# A minibinder against a Rhodobacterales Hint domain

An arginine on one of the target's strands stood out in the starting model, surrounded by a leucine and a pair of aspartates from the binder. The target was a Hedgehog/Intein (Hint) domain-containing protein from Rhodobacterales, possibly just one domain of it. The binder had 71 residues, forming two strands and a long helix. Nothing was measured at the bench: every structure and every outcome was computed.

Target sequence: MKPNTVGRAIGRIPKLRPNSMPARKAGLISGTILLTQEGEIPVEFLSPGDRIITRDAGMVRLKTIQHRRLITRAISFAAGSLGHLRPDQDLVLPAAQMVLLRDWRAKAMFGNDRAMVRADALVDAEFVCDLGPQKMLLHQLGFDAPHVVYAGGLEISCMSDDALELRPAA

Starting binder: QNEYLFLYDSEGNIKNMLPFPGPITQEAVDHFKENADAYAAMYAKQTALDAEDDELNEEFADEFGDDEEEQ

A model of the two together, with the target as the first chain:
């Protein structure tokens, strides 16, 4: 059995990305409700300049909205599947969408009070399901810095690209 | 702001990397070490599935020019 070594780093990591897909494969489908200054708004009705409520920085001005069509695994979340993070109704996210966990799952699965994880890491036998590859139209919200927004009652990362650079994949 | 845990193999290759929004506890470090094989397997599975999606996107890239109903 080969040895495993654990490293720890704080702050910005050199240009190595997690071996997850680029953030361009993250985003929100039409009908997903975002929490904004003006209340709960479906993502397809947002415009640049709208103020989005973020967990990390209060209200932040939306800079851009990109629309991407791509094939990616669709992960369905039954309402309540993530405890008090919910979602508050059934929700679908692309596999690479990063979700903030702050409930018992973060401690149980990752040994920490908080964890940022891919949607596909939350797949279980019954309530969070991988629906397989699907053609999706994603609304990708762009800010001048990474932020966590409230989408369908989940806390999700809305930055399309991390500062980390992905090395060649398989 | 973010802290990261890395899992390396004996050749120094990264076999997993977990970002945490905020401080990492010693319990998280111990948990990651105790479950290293499971984390490496999850990372490998995610990577393989993402590569399959990439192949589909490349195969169908020319078909993504027009507005298209999903059904």

Each variant was built on the best design so far, the reference, and compared with it.

## The second strand and the start of the helix

The first variant put glutamate in place of Pro19, a second-strand residue that lay against the target's Met98 and made a backbone hydrogen bond with its Met116. It was predicted to bind better than the starting design and became the reference. Glu19 kept those contacts and also leaned against Met116. No salt bridge appeared, so the benefit may have come from packing, or from the fact that glutamate suits a strand better than proline does.

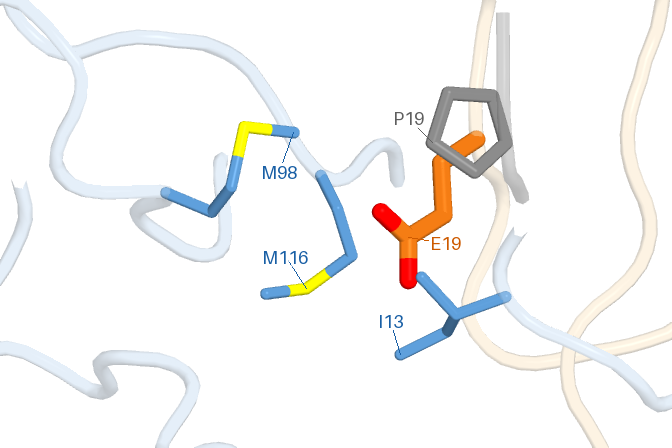
Glutamate in place of Pro19 near the target's Ile13, Met98 and Met116, with the old side chain gray, the new one orange and target residues blue. These views use one predicted model apiece and draw its polar contacts as dashes; the discussion ignores those that don't recur across predictions.

Next came tyrosine in place of Ala28, which sat early in the helix, touching the target's Asn112 and bonding backbone to backbone with its Gly111. Carrying this mutation, the binder was expected to be far weaker than the reference. Tyr28 still met Asn112, but the Gly111 bond was gone, as was Glu19's hold on the target's Met116. The ring was probably too bulky for so close an approach.

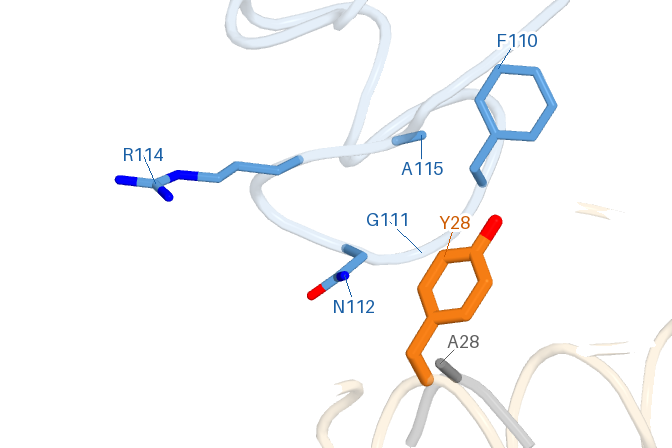
Tyrosine in place of Ala28, beside the target's Phe110, Gly111 and Asn112.

## The helix tail and the first strand

Near the far end of the helix, methionine was tried in place of Glu63, which formed a salt bridge with the target's Lys135. The computed call was essentially no change in binding. Met63 only grazed the lysine, suggesting that this peripheral charge pair contributed little.

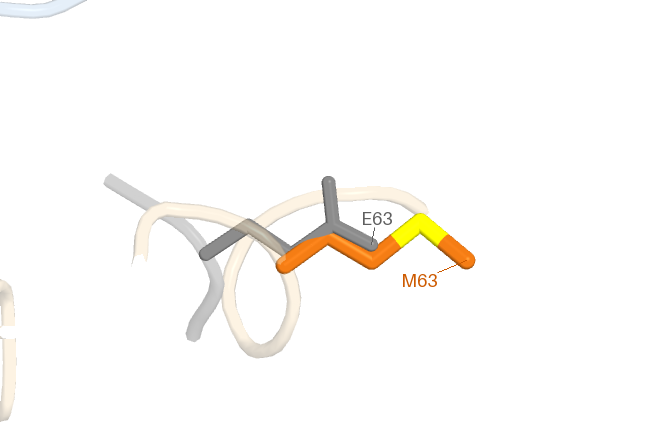
Methionine in place of Glu63, with the old binder laid onto the new pose and no target residue near enough to draw.

Serine in place of Phe6 came together with lysine in place of Leu49. On the first strand, Phe6 had paired its backbone with the target's Gly7 and touched its Pro14; on the helix, Leu49 had rested against the target's Arg73. Predicted binding was on par with the reference. Ser6 gave up Pro14 but kept the backbone bond, and Lys49 still lay along Arg73. Those surviving contacts may have been what mattered.

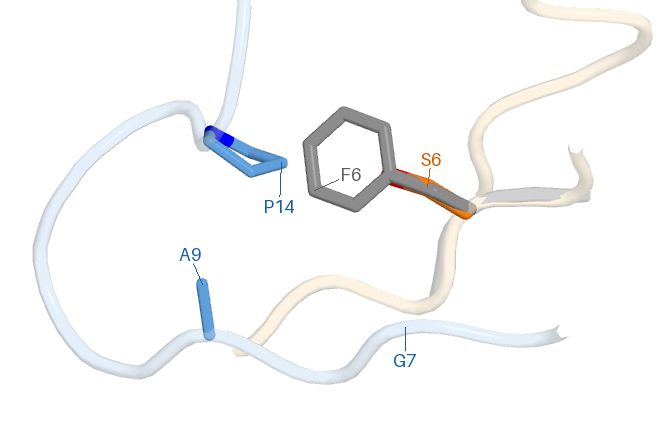
Serine in place of Phe6, with the target's Gly7, Ala9 and Pro14.

Another variant combined tyrosine in place of Glu3 with glutamine in place of Ile24. Glu3 had formed a salt bridge with the target's Arg8 and touched its Ile10, while Ile24, in the loop before the helix, had offered its backbone to the same arginine. The pair underperformed the reference in the prediction. Tyr3 retained only Ile10, and Gln24 made no lasting contact. Leaving Arg8 without its acidic partner was a plausible cause, though the mutations were not tested separately.

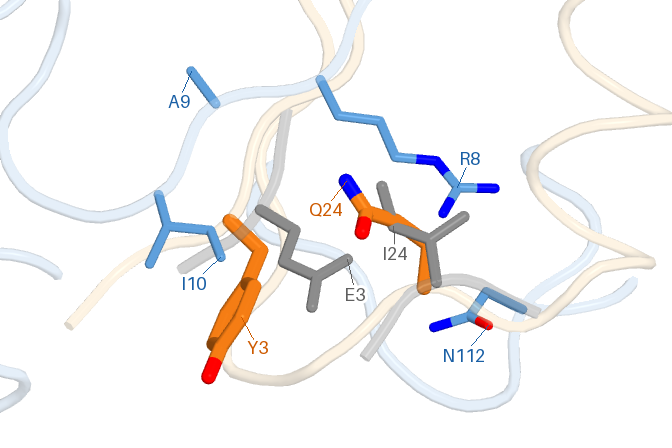
Tyrosine in place of Glu3 and glutamine in place of Ile24, with the target's Arg8, Ile10 and Asn112.

Back at the helix tail, glutamine went in place of Phe64, whose ring lay across the target's Leu70, Ile71 and Lys135. This variant was modelled as about as good a binder as the reference. Gln64 had no persistent partner, but the binder's Phe60 picked up the target's Arg69 and Lys135, perhaps making up the difference.

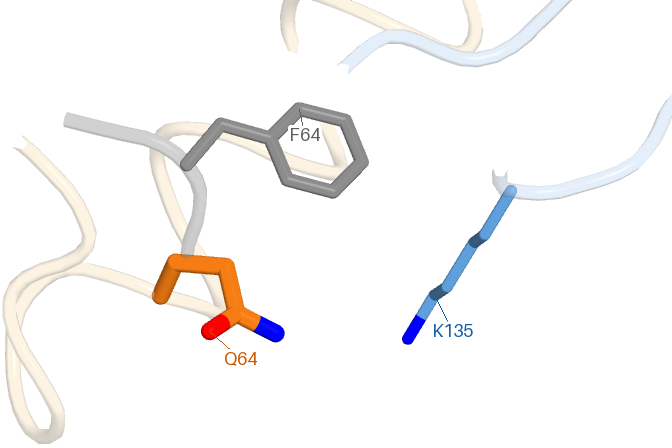
Glutamine in place of Phe64 near the target's Lys135, with the old binder laid onto the new pose.

Aspartate in place of Tyr4 was paired with methionine in place of Gln46. Tyr4 had bonded through its backbone to the target's Ala9 and lain against its Arg12, Ile13 and Pro14. Gln46, in mid-helix, had touched the target's Arg118 and hydrogen-bonded to its Asp120. With both mutations, the binder was predicted to be far weaker. It could not be placed reliably on the target, so no new contacts could be read. Losing the aromatic packing, the polar bond or both could have been responsible.

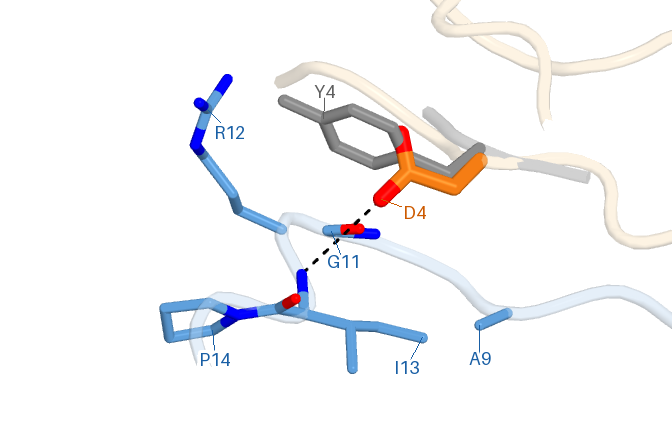
Aspartate in place of Tyr4, with the target's Ala9, Arg12, Ile13 and Pro14.

Then came phenylalanine in place of Leu5 and arginine in place of Ile24. Both old residues had met the target's Arg8, Leu5 by packing and Ile24 through its backbone. The call was a steep fall in predicted binding. Neither new residue held on to the target, and the binder's Asn2 lost its backbone bond to the target's Gly11. A positive charge introduced near Arg8, or a ring that fitted the strand poorly, may have loosened this edge.

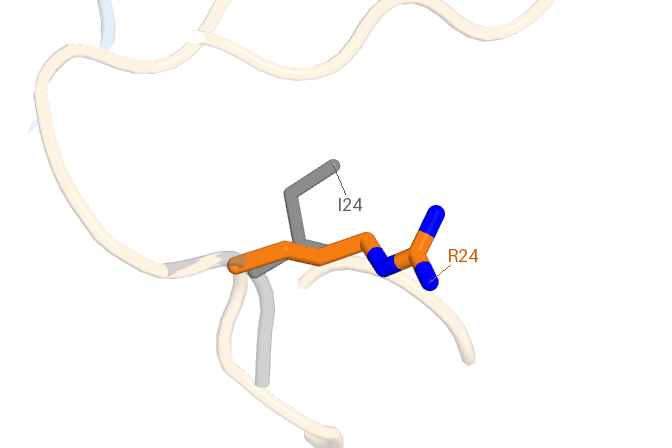
Arginine in place of Ile24, with the old binder laid onto the new pose and no target residue within drawing range.

## The strands and the middle of the helix

Glycine was tried in place of Glu19, which lay against the target's Met98 and Met116 and paired with the latter's backbone. Weaker binding than the reference was expected. The backbone bond survived, but the packing went, and the binder's neighboring Phe20 lost the target's Phe110 and Ala115. Since both proline and glutamate had reached Met98, the position seemed to need a side chain, and glycine's flexibility may also have unsettled the strand.

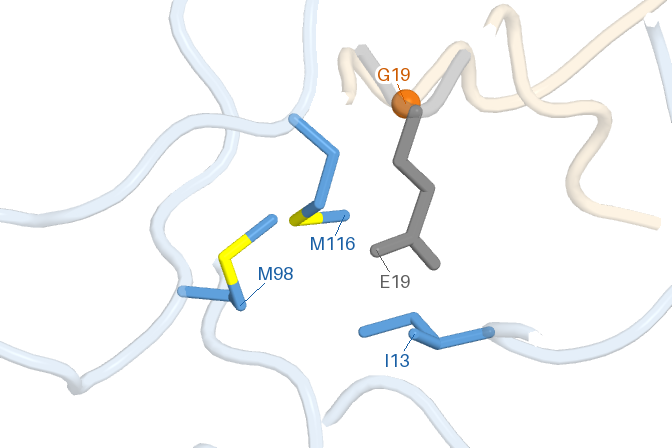
Glycine in place of Glu19, with the target's Ile13, Met98 and Met116.

Tyrosine in place of Phe6 was combined with glycine in place of Ala36. Phe6 had its backbone bond to the target's Gly7 and its contact with Pro14, whereas Ala36, in the helix, only brushed the target's Asn4. The variant matched the reference in predicted binding. Tyr6 kept the old contacts and settled against Gly7, and Gly36 remained marginal. As with serine earlier, position 6 appeared to work mainly through its backbone.

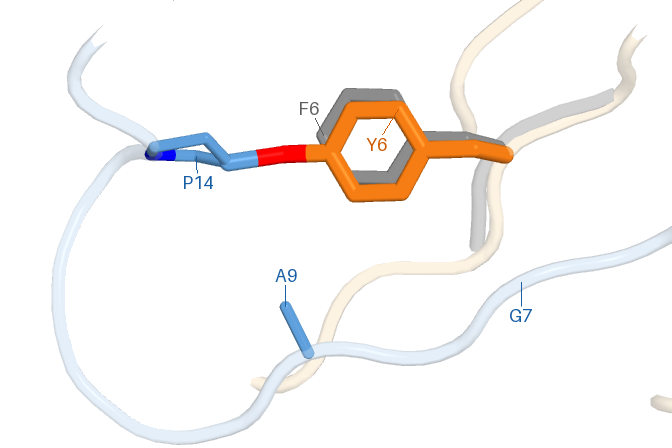
Tyrosine in place of Phe6, beside the target's Gly7, Ala9 and Pro14.

On the helix, methionine in place of Asp50 accompanied tyrosine in place of Asp53. Asp50 had formed salt bridges with the target's Arg73 and Arg118, while sitting close to the like charge of its Asp120. Asp53 had touched the target's Thr72 and engaged both the charge and the backbone of Arg73. This variant was computed to be a far worse binder than the reference, and no trustworthy pose emerged. Removing both carboxylates probably left the arginines without partners, although the share of each mutation was unknown.

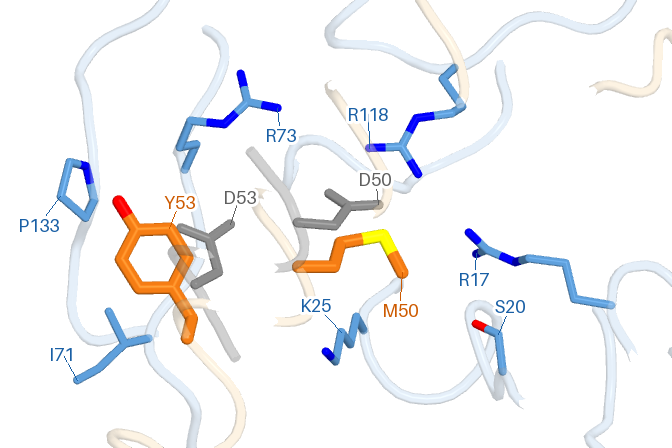
Methionine in place of Asp50 and tyrosine in place of Asp53, with target residues including Lys25, Arg73 and Arg118.

Leucine in place of Ile14 came with glutamate in place of Asp53. Ile14, in the loop between the strands, had only skimmed the target's Pro18, while Asp53 held the target's Thr72 and Arg73. Carrying these, the binder was predicted to be stronger, and it became the reference. Leu14 made no consistent contact in this model. Glu53 kept the bonds to Arg73, added a hydrogen bond to Thr72 and formed a salt bridge with the target's Lys25. The longer reach of the same charge was the likelier explanation, though it was not isolated.

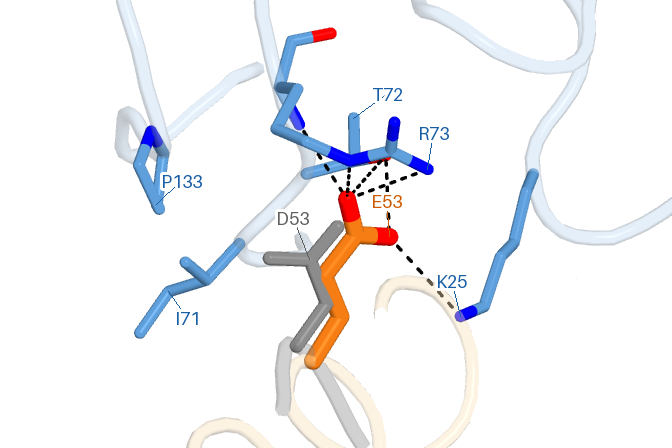
Glutamate in place of Asp53, with the target's Lys25, Thr72 and Arg73.

## The loop before the helix and the surrounding contacts

Leucine went in place of Pro21, which nestled among the target's Leu100, Arg114, Ala115 and Met116 just beyond the second strand. The call was lower predicted binding. Leu21 kept Leu100 and Met116, reached the target's Val148 and made a backbone hydrogen bond to Arg114, but it lost Ala115, and the binder's Phe20 slipped off the target's Phe110. Proline's compact, rigid ring may have set the loop better.

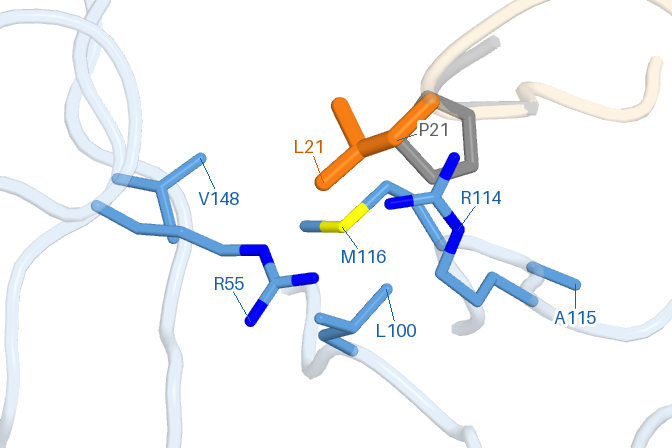
Leucine in place of Pro21, among the target's Leu100, Arg114, Ala115, Met116 and Val148.

Valine in place of Ile24 was tried with phenylalanine in place of Tyr39. Ile24 had its backbone bond to the target's Arg8; Tyr39, on the helix, lay against the target's Phe110 and hydrogen-bonded to the backbone of its Met109. The variant was expected to bind more strongly and became the reference. Val24 only brushed the target's Arg8 and Asn112, Phe39 kept just the Phe110 contact, and the binder's Met17 regained the target's Ile13. With hydrogen bonds lost, the contacts did not readily explain the gain. They did suggest that losing the backbone bond at position 24 had not by itself caused the earlier setbacks.

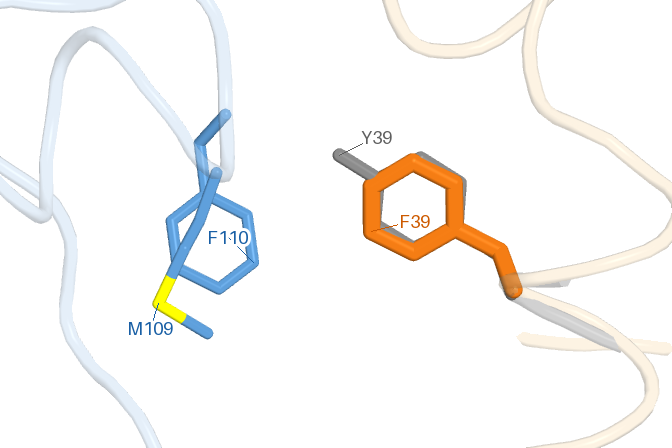
Phenylalanine in place of Tyr39, beside the target's Met109 and Phe110.

Lysine in place of Leu7 was paired with tyrosine in place of Leu49. The leucines had touched the target's Asn4 and Arg73, respectively. In the prediction, this variant fell short of the reference. Both new residues kept those partners, but the binder's Tyr8 lost its backbone bond to the target's Thr5. Fraying of the strand pairing may have been the cost, though neither mutation could be singled out.

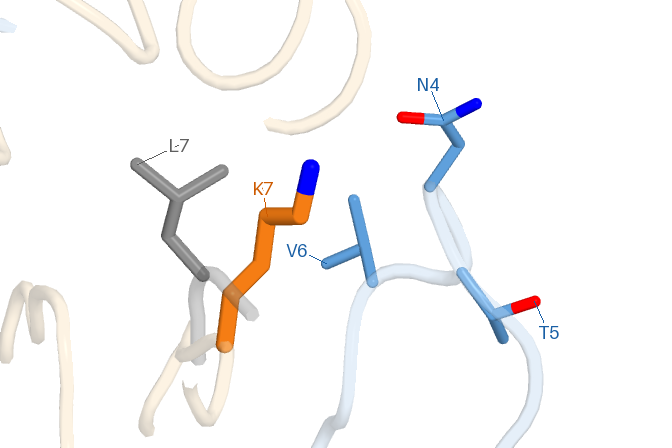
Lysine in place of Leu7, with the target's Asn4, Thr5 and Val6.

## The interface as a whole

The best design carried Leu14, Glu19, Val24, Phe39 and Glu53. It was predicted to bind far better than the start, with a confidently modelled interface.

Final binder: QNEYLFLYDSEGNLKNMLEFPGPVTQEAVDHFKENADAFAAMYAKQTALDAEEDELNEEFADEFGDDEEEQ

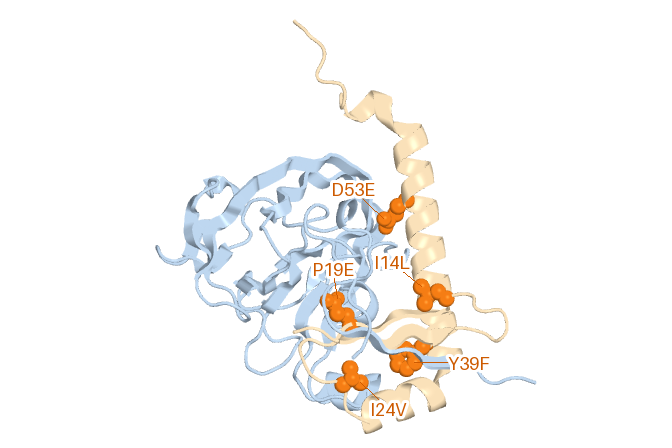
The whole final complex, with the target pale blue, the binder pale orange and the side chains that differ from the start as orange spheres.

The predictions favored an acidic helix face against the target's Lys25, Arg73 and Arg118, with aspartate at binder position 50 and the longer glutamate at 53. They also favored an intact first strand paired with the target from Thr5 to Gly11, keeping Glu3 opposite the target's Arg8, an aromatic residue at 4 and leucines at 5 and 7. Gln46 was best left facing the target's Asp120. These preferences all came from paired mutations, so they were less certain position by position.

Around the target's Met98, Phe110 and Met116, the models preferred glutamate at binder position 19, proline at 21, a small residue at 28 and phenylalanine at 39, the last tested only alongside valine at 24. Positions 6, 36, 63 and 64 tolerated the changes tried. The things to avoid, by these predictions, were bulk at 28, glycine at 19, leucine at 21, probably long polar side chains at 24, and stripping the helix of the acids that met Arg73.